# Mutations in a minibinder against a Nocardioides DUF6752 protein

The target is the DUF6752 domain-containing protein from Nocardioides.

Target sequence: MDKVKRLLNSDLRARVEVLEKEIQESRQLNMRLAELVDVVTELLVPLAERDEEGARQLLARYRNEVDSTMAGDRVGRDSSQ

Starting binder sequence: PSPAEIHRALLANANNPEGGFRVLVAAHDYLSRRFGPEDLRVFRERLDEFGRDVARVARRRRARQ

Co-folded model of the target and the binder:
């Protein structure tokens, strides 16, 4: 019976590892989704208020942040605080 | 579609990357008409990257069946 118990525990451990990886992938996708949604929402609010200049300024800041991040991400450790 | 309709659709898909990607594409199209596509270049690149990640995860899930 100890042999069967060890086989069942090994199977459960493998299933947990798969679920953990799937959870991590889901978190990564949801995080990327939330980032894009935040950018769009920030642009949509001024447009609903007919403030296209405010929306354009927010878009310009987003462009600058991404350009800096792309240069820094190649180094892998330079995130400004 | 209006900004309010797009926003509501984004919220309805907040935990659905495949559906969220489709709404974000519609949002990109709407915003590109108001600001021009050059101002949205960086957003479009991030959106395309996300879409590739969504497709990659979907293919991996199918291969596990």
């Amino acid at each position: 019976m100890d042999k069967v118990k060890r086989l069942l525990n090994s199977d459960l451990r493998a299933r947990v590892e798969v679920l953990e990886k799937e959870i991590q992938e889901s978190r990564q996708l949801n995080m990327r989704l939330a980032e894009l949604v935040d950018v769009v929402t920030e642009l949509l609010v001024p447009l609903a208020e007919r403030d296209e200049e405010g929306a354009r300024q927010l878009l310009a800041r987003y462009r600058n942040e991404v350009d800096s991040t792309m240069a820094g991400d190649r180094v892998g450790r330079d995130s400004s605080q | 579609p209006s900004p309010a309709e797009i926003h509501r659709a984004l919220l309805a898909n907040a935990n659905n990357p495949e559906g969220g990607f489709r709404v974000l594409v519609a949002a990109h199209d709407y915003l590109s008409r108001r600001f021009g596509p050059e101002d949205l270049r960086v957003f479009r690149e991030r959106l395309d990257e996300f879409g590739r990640d969504v497709a990659r995860v979907a293919r991996r899930r199918r291969a596990r069946q």

However plausible, the structures and binding effects described here are computed predictions, not measurements.

(1) The binder mutations L31N and D53N make the modelled interaction far weaker than in the starting design. Originally, L31 in helix 2 rests against target L43, and D53 in helix 3 forms a salt bridge with target R32. The variant cannot be placed reliably on the target, so its contacts are unknown. Losing either the hydrophobic side chain or the charge could be responsible, and the starting design remains the current lead.

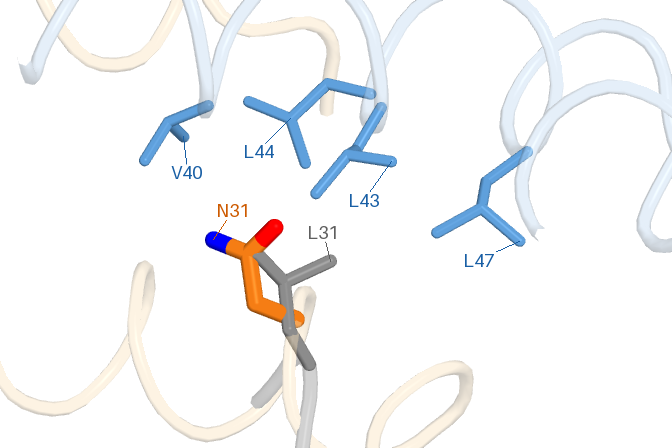
L31N overlaid on the earlier design's pose, with the old side chain in gray, the new in orange, and target V40, L43, L44 and L47 in blue. Only one of the repeated predictions is pictured each time, with dashes for its possible hydrogen bonds; the text counts only contacts that most of the models share.

(2) Together, P3D in helix 1 and V42A in helix 3 are predicted to improve binding. P3 lay against target L44, whereas D3 only grazes L44 and A48. The smaller A42 keeps valine's contacts with target Y62, R63 and V66. Some contacts disappear, including the salt bridge from binder R34 to target E52, so the gain has no obvious structural explanation. Neither mutation can be credited alone, and both enter the current lead.

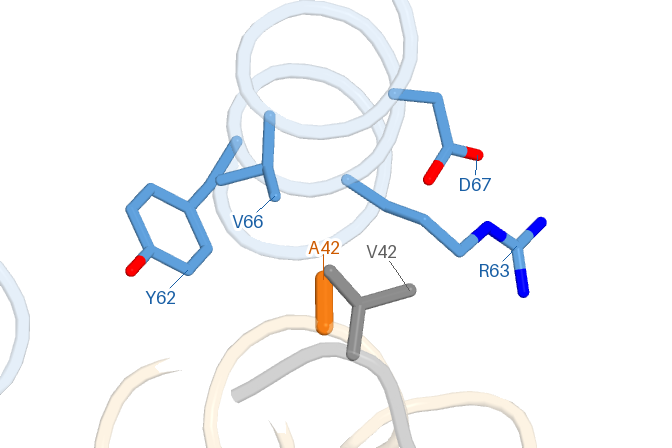
V42A beside target Y62, R63, V66 and D67.

(3) With L10F in helix 1, the modelled interface deteriorates sharply. The phenylalanine retains leucine's contacts with target V37 and V40 and also reaches L44. The contacts alone do not explain the decline, though a rigid ring may fit this hydrophobic patch less comfortably. L10 stays.

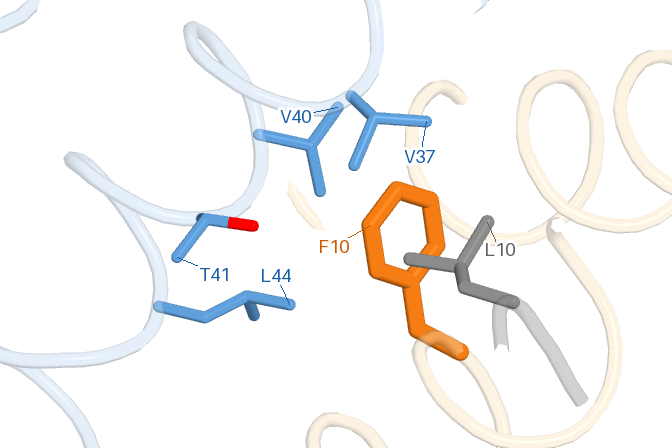
L10F among target V37, V40, T41 and L44.

(4) Combining R34M in helix 2 with R60F in helix 3 is predicted to impair binding severely. Position 34 shifts from target L47 to E52 and makes a backbone hydrogen bond to target R56. F60 merely brushes target E25, with which R60 formed a salt bridge. That lost charge pairing may contribute, but the two effects cannot be separated, and neither mutation is kept.

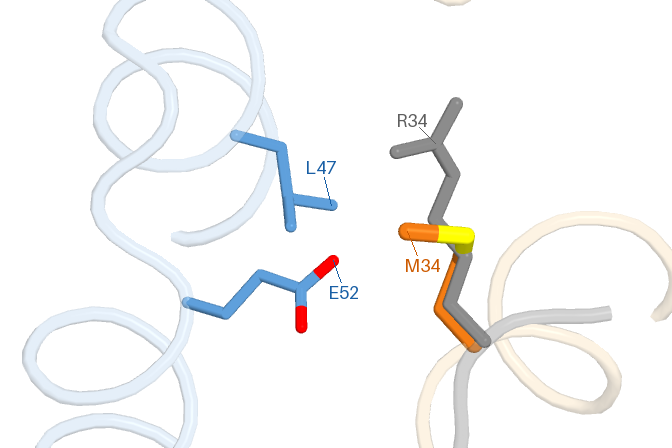
R34M near target L47 and E52.

(5) F35A and E38R, in the loop between helices 2 and 3, weaken the modelled interaction. F35 nestled among target L47, A55, R56 and L59, while E38 paired with target R63. Neither replacement holds a stable contact. Removing the ring and reversing a complementary charge are both plausible costs, and the current lead is unchanged.

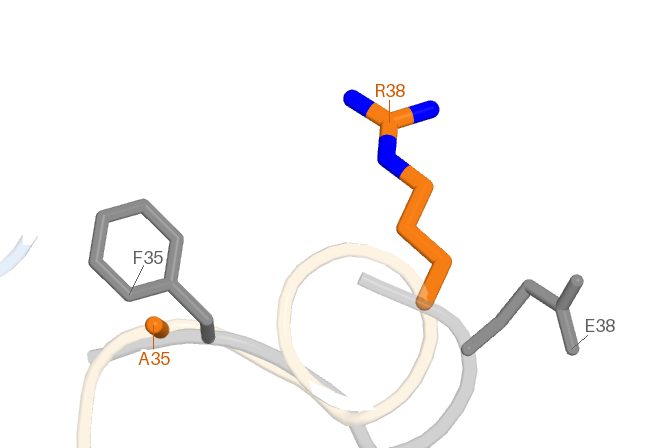
F35A and E38R, with the old binder superimposed on the new pose.

(6) The loop mutation N16A is predicted to be very harmful and is discarded. Both side chains only skim target L33, so direct contact offers little explanation. Binder A42 loses touch with target Y62 and V66, which may mean that the asparagine supports a loop shape that positions the helices.

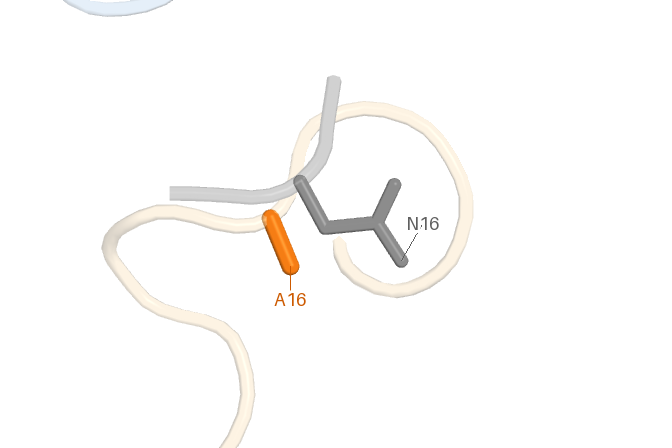
N16A in its binder loop.

(7) When the neighbouring residue receives N15E, the modelled interaction gets weaker. N15 lightly touched target N30 and L33, and E15 grazes only N30. Salt bridges appear elsewhere, while binder A42 and V57 lose their packing against target Y62 and E25, respectively. The effect may therefore be indirect, and N15 is retained.

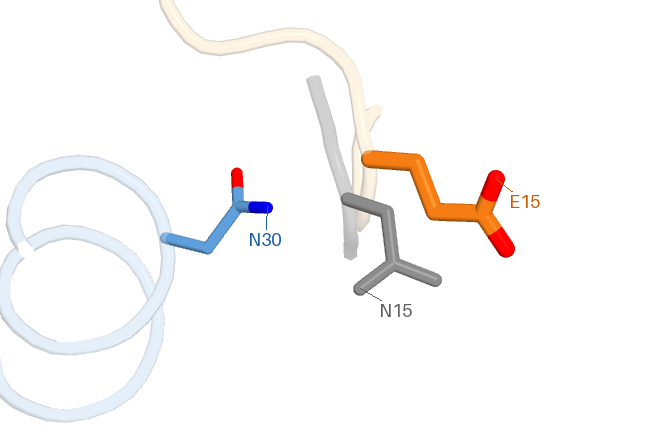
N15E near target N30.

(8) A variant carrying A14G in that loop and R60I in helix 3 is predicted to impair binding. Position 14 remains at the fringe of target L33, but I60 gives up the salt bridge to target E25 and finds no lasting partner. This again suggests a role for the charge of R60, although glycine could also loosen the loop. Both mutations are dropped.

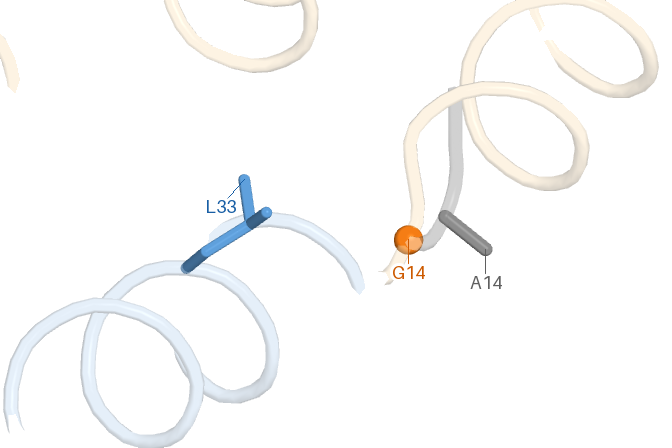
A14G near target L33.

(9) R61N, late in helix 3, causes the modelled interface to deteriorate. Arginine donated a hydrogen bond to the backbone of target E22, whereas asparagine makes no persistent contact, probably because it is too short. The current lead keeps R61.

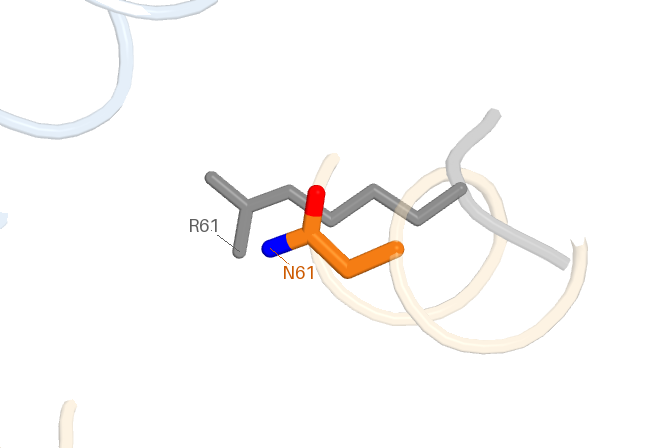
R61N, with the old binder superimposed on the new pose.

(10) The mutation A42H is predicted to be harmful. Alanine sat against target Y62, R63 and V66; histidine keeps only V66 of these and adds a hydrogen bond to target D67. Considered alongside the earlier valine, this suggests that a small side chain best suits this stretch of target helix. A42 remains.

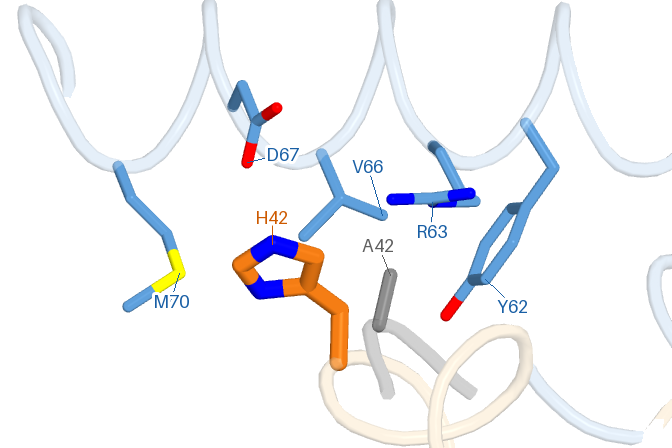
A42H beside target Y62, R63, V66, D67 and M70.

(11) With N16Q and L31Q together, the modelled interaction gets much weaker, and the pair is rejected. In the current lead, N16 skims target L33 and L31 presses on target L43, but the variant has no dependable bound arrangement. A polar amide may be unsuitable at position 31, as in the first variant. However, position 16 has already proved sensitive on its own, so either mutation could be responsible.

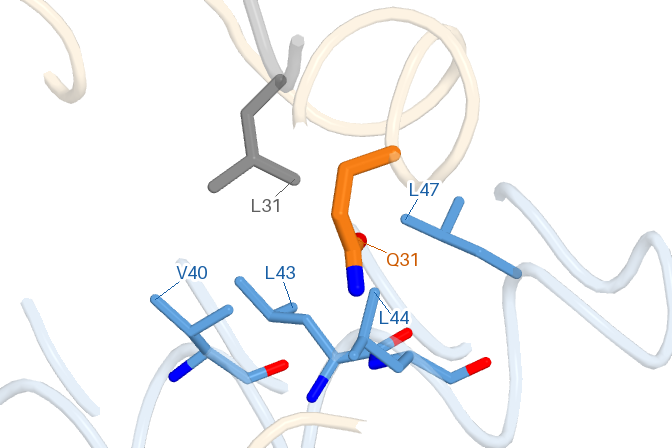
L31Q overlaid on the earlier design's pose, with target V40, L43, L44 and L47.

(12) V54L in helix 3 is predicted to be helpful. Valine scarcely reached target L29, whereas the longer leucine packs against it, and binder L47 now meets target L36. The extra carbon probably fills a gap along the hydrophobic face of the target helix. This variant becomes the current lead.

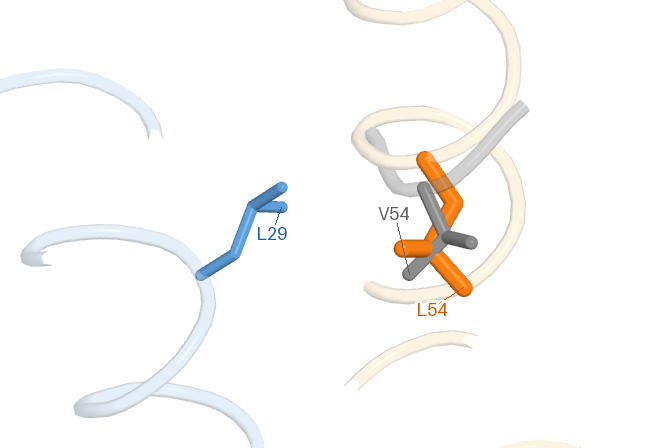
V54L beside target L29.

(13) Introducing L40F, early in helix 3, greatly weakens the modelled interaction. Leucine contacted target L59, and phenylalanine adds target L43. Meanwhile, binder P17 leaves target L29, and binder D39 loses its salt bridge to target R56. Although other packing appears, the bulky ring may shift the binder's seating, and it is not carried forward.

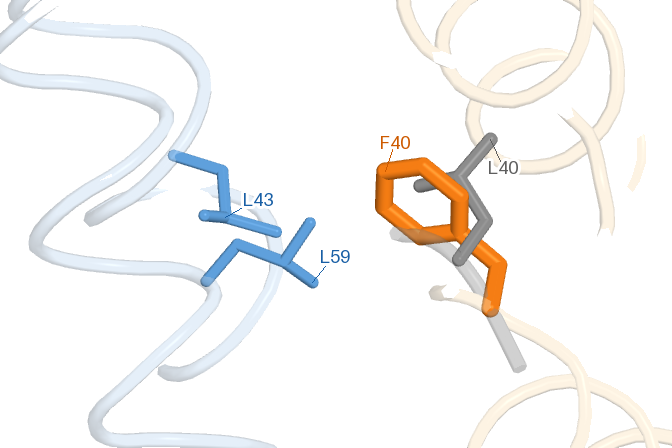
L40F beside target L43 and L59.

(14) R61L is predicted to impair binding substantially. In the current lead, R61 forms hydrogen bonds with target S26 and the backbone of E22, as well as a salt bridge with target E25. Leucine supplies none of these. Together with R61N, this implies that the site favors a long, positively charged hydrogen-bond donor, and arginine stays.

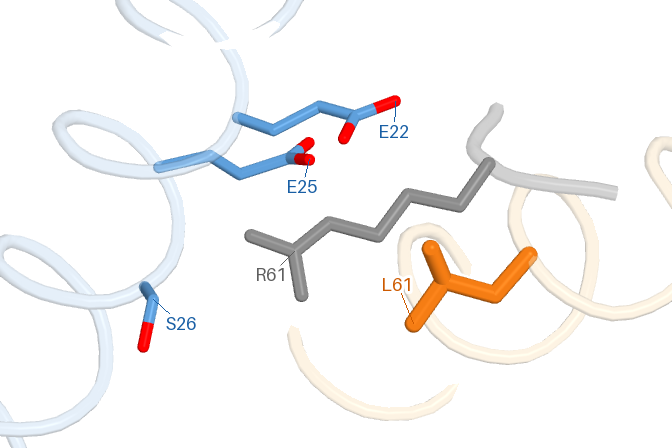
R61L near target E22, E25 and S26.

(15) On introducing F35H, the modelled interface deteriorates markedly. Of the target pocket formed by L47, A55, R56 and L59, histidine contacts only L47. Its smaller, more polar ring seems unable to replace phenylalanine, in keeping with the earlier variant containing F35A. F35 is preserved.

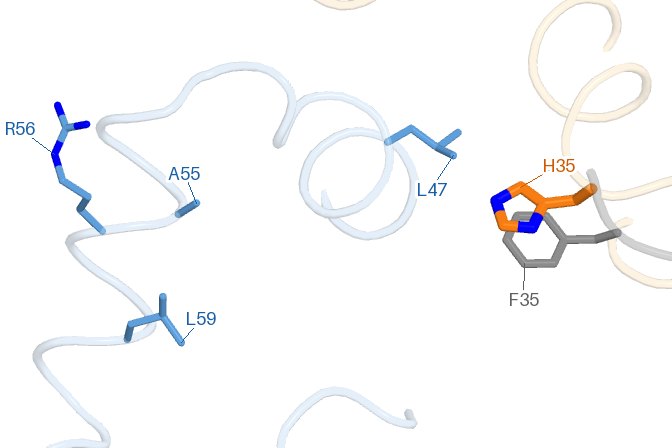
F35H with target L47, A55, R56 and L59.

(16) The helix 3 pair F50R and V57I is predicted to be highly harmful. R50 still lies along target L29, R32 and L33 but loses L36, while I57 keeps target L29 and loses E25. A positive charge among leucines and beside target R32 is a likely cost, though V57I may share the responsibility. Neither is adopted.

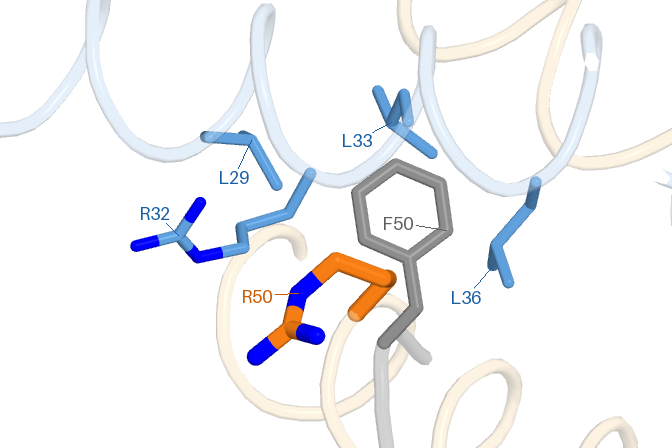
F50R among target L29, R32, L33 and L36.

The best design overall is variant 12, which carries P3D, V42A and V54L. Its interface is confidently modelled, and it is predicted to bind far better than the starting design.

Final binder sequence: PSDAEIHRALLANANNPEGGFRVLVAAHDYLSRRFGPEDLRAFRERLDEFGRDLARVARRRRARQ

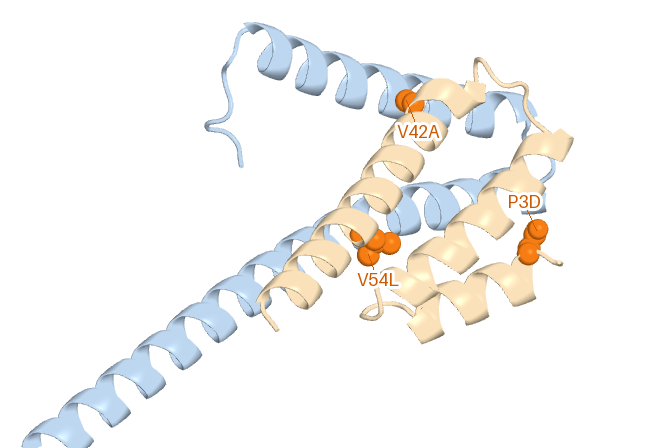
The final complex, with the target in pale blue, the binder in pale orange, and the side chains changed by P3D, V42A and V54L as orange spheres.

The predictions favor a binder that covers the target's hydrophobic stripe from L29 to L47 with closely fitted nonpolar side chains. Binder L10, L24, L31, F43 and F50 line this surface, and leucine at 54 reaches target L29 better than valine. Toward the adjoining target helix, the preferred binder residues are phenylalanine at 35, leucine at 40 and a small side chain at 42. Complementary charges border this core: binder R61, and probably R60, suit the acidic patch around target E22 and E25, while binder D53 pairs with target R32. The loop asparagines at 15 and 16 are also favored despite their scant contact. The predictions argue against enlarging binder positions 10, 40 or 42 to rings, replacing R61 with a shorter neutral residue, and making 35 more polar. Polar residues at 31 and 50 also look unfavorable, although that evidence comes only from paired mutations.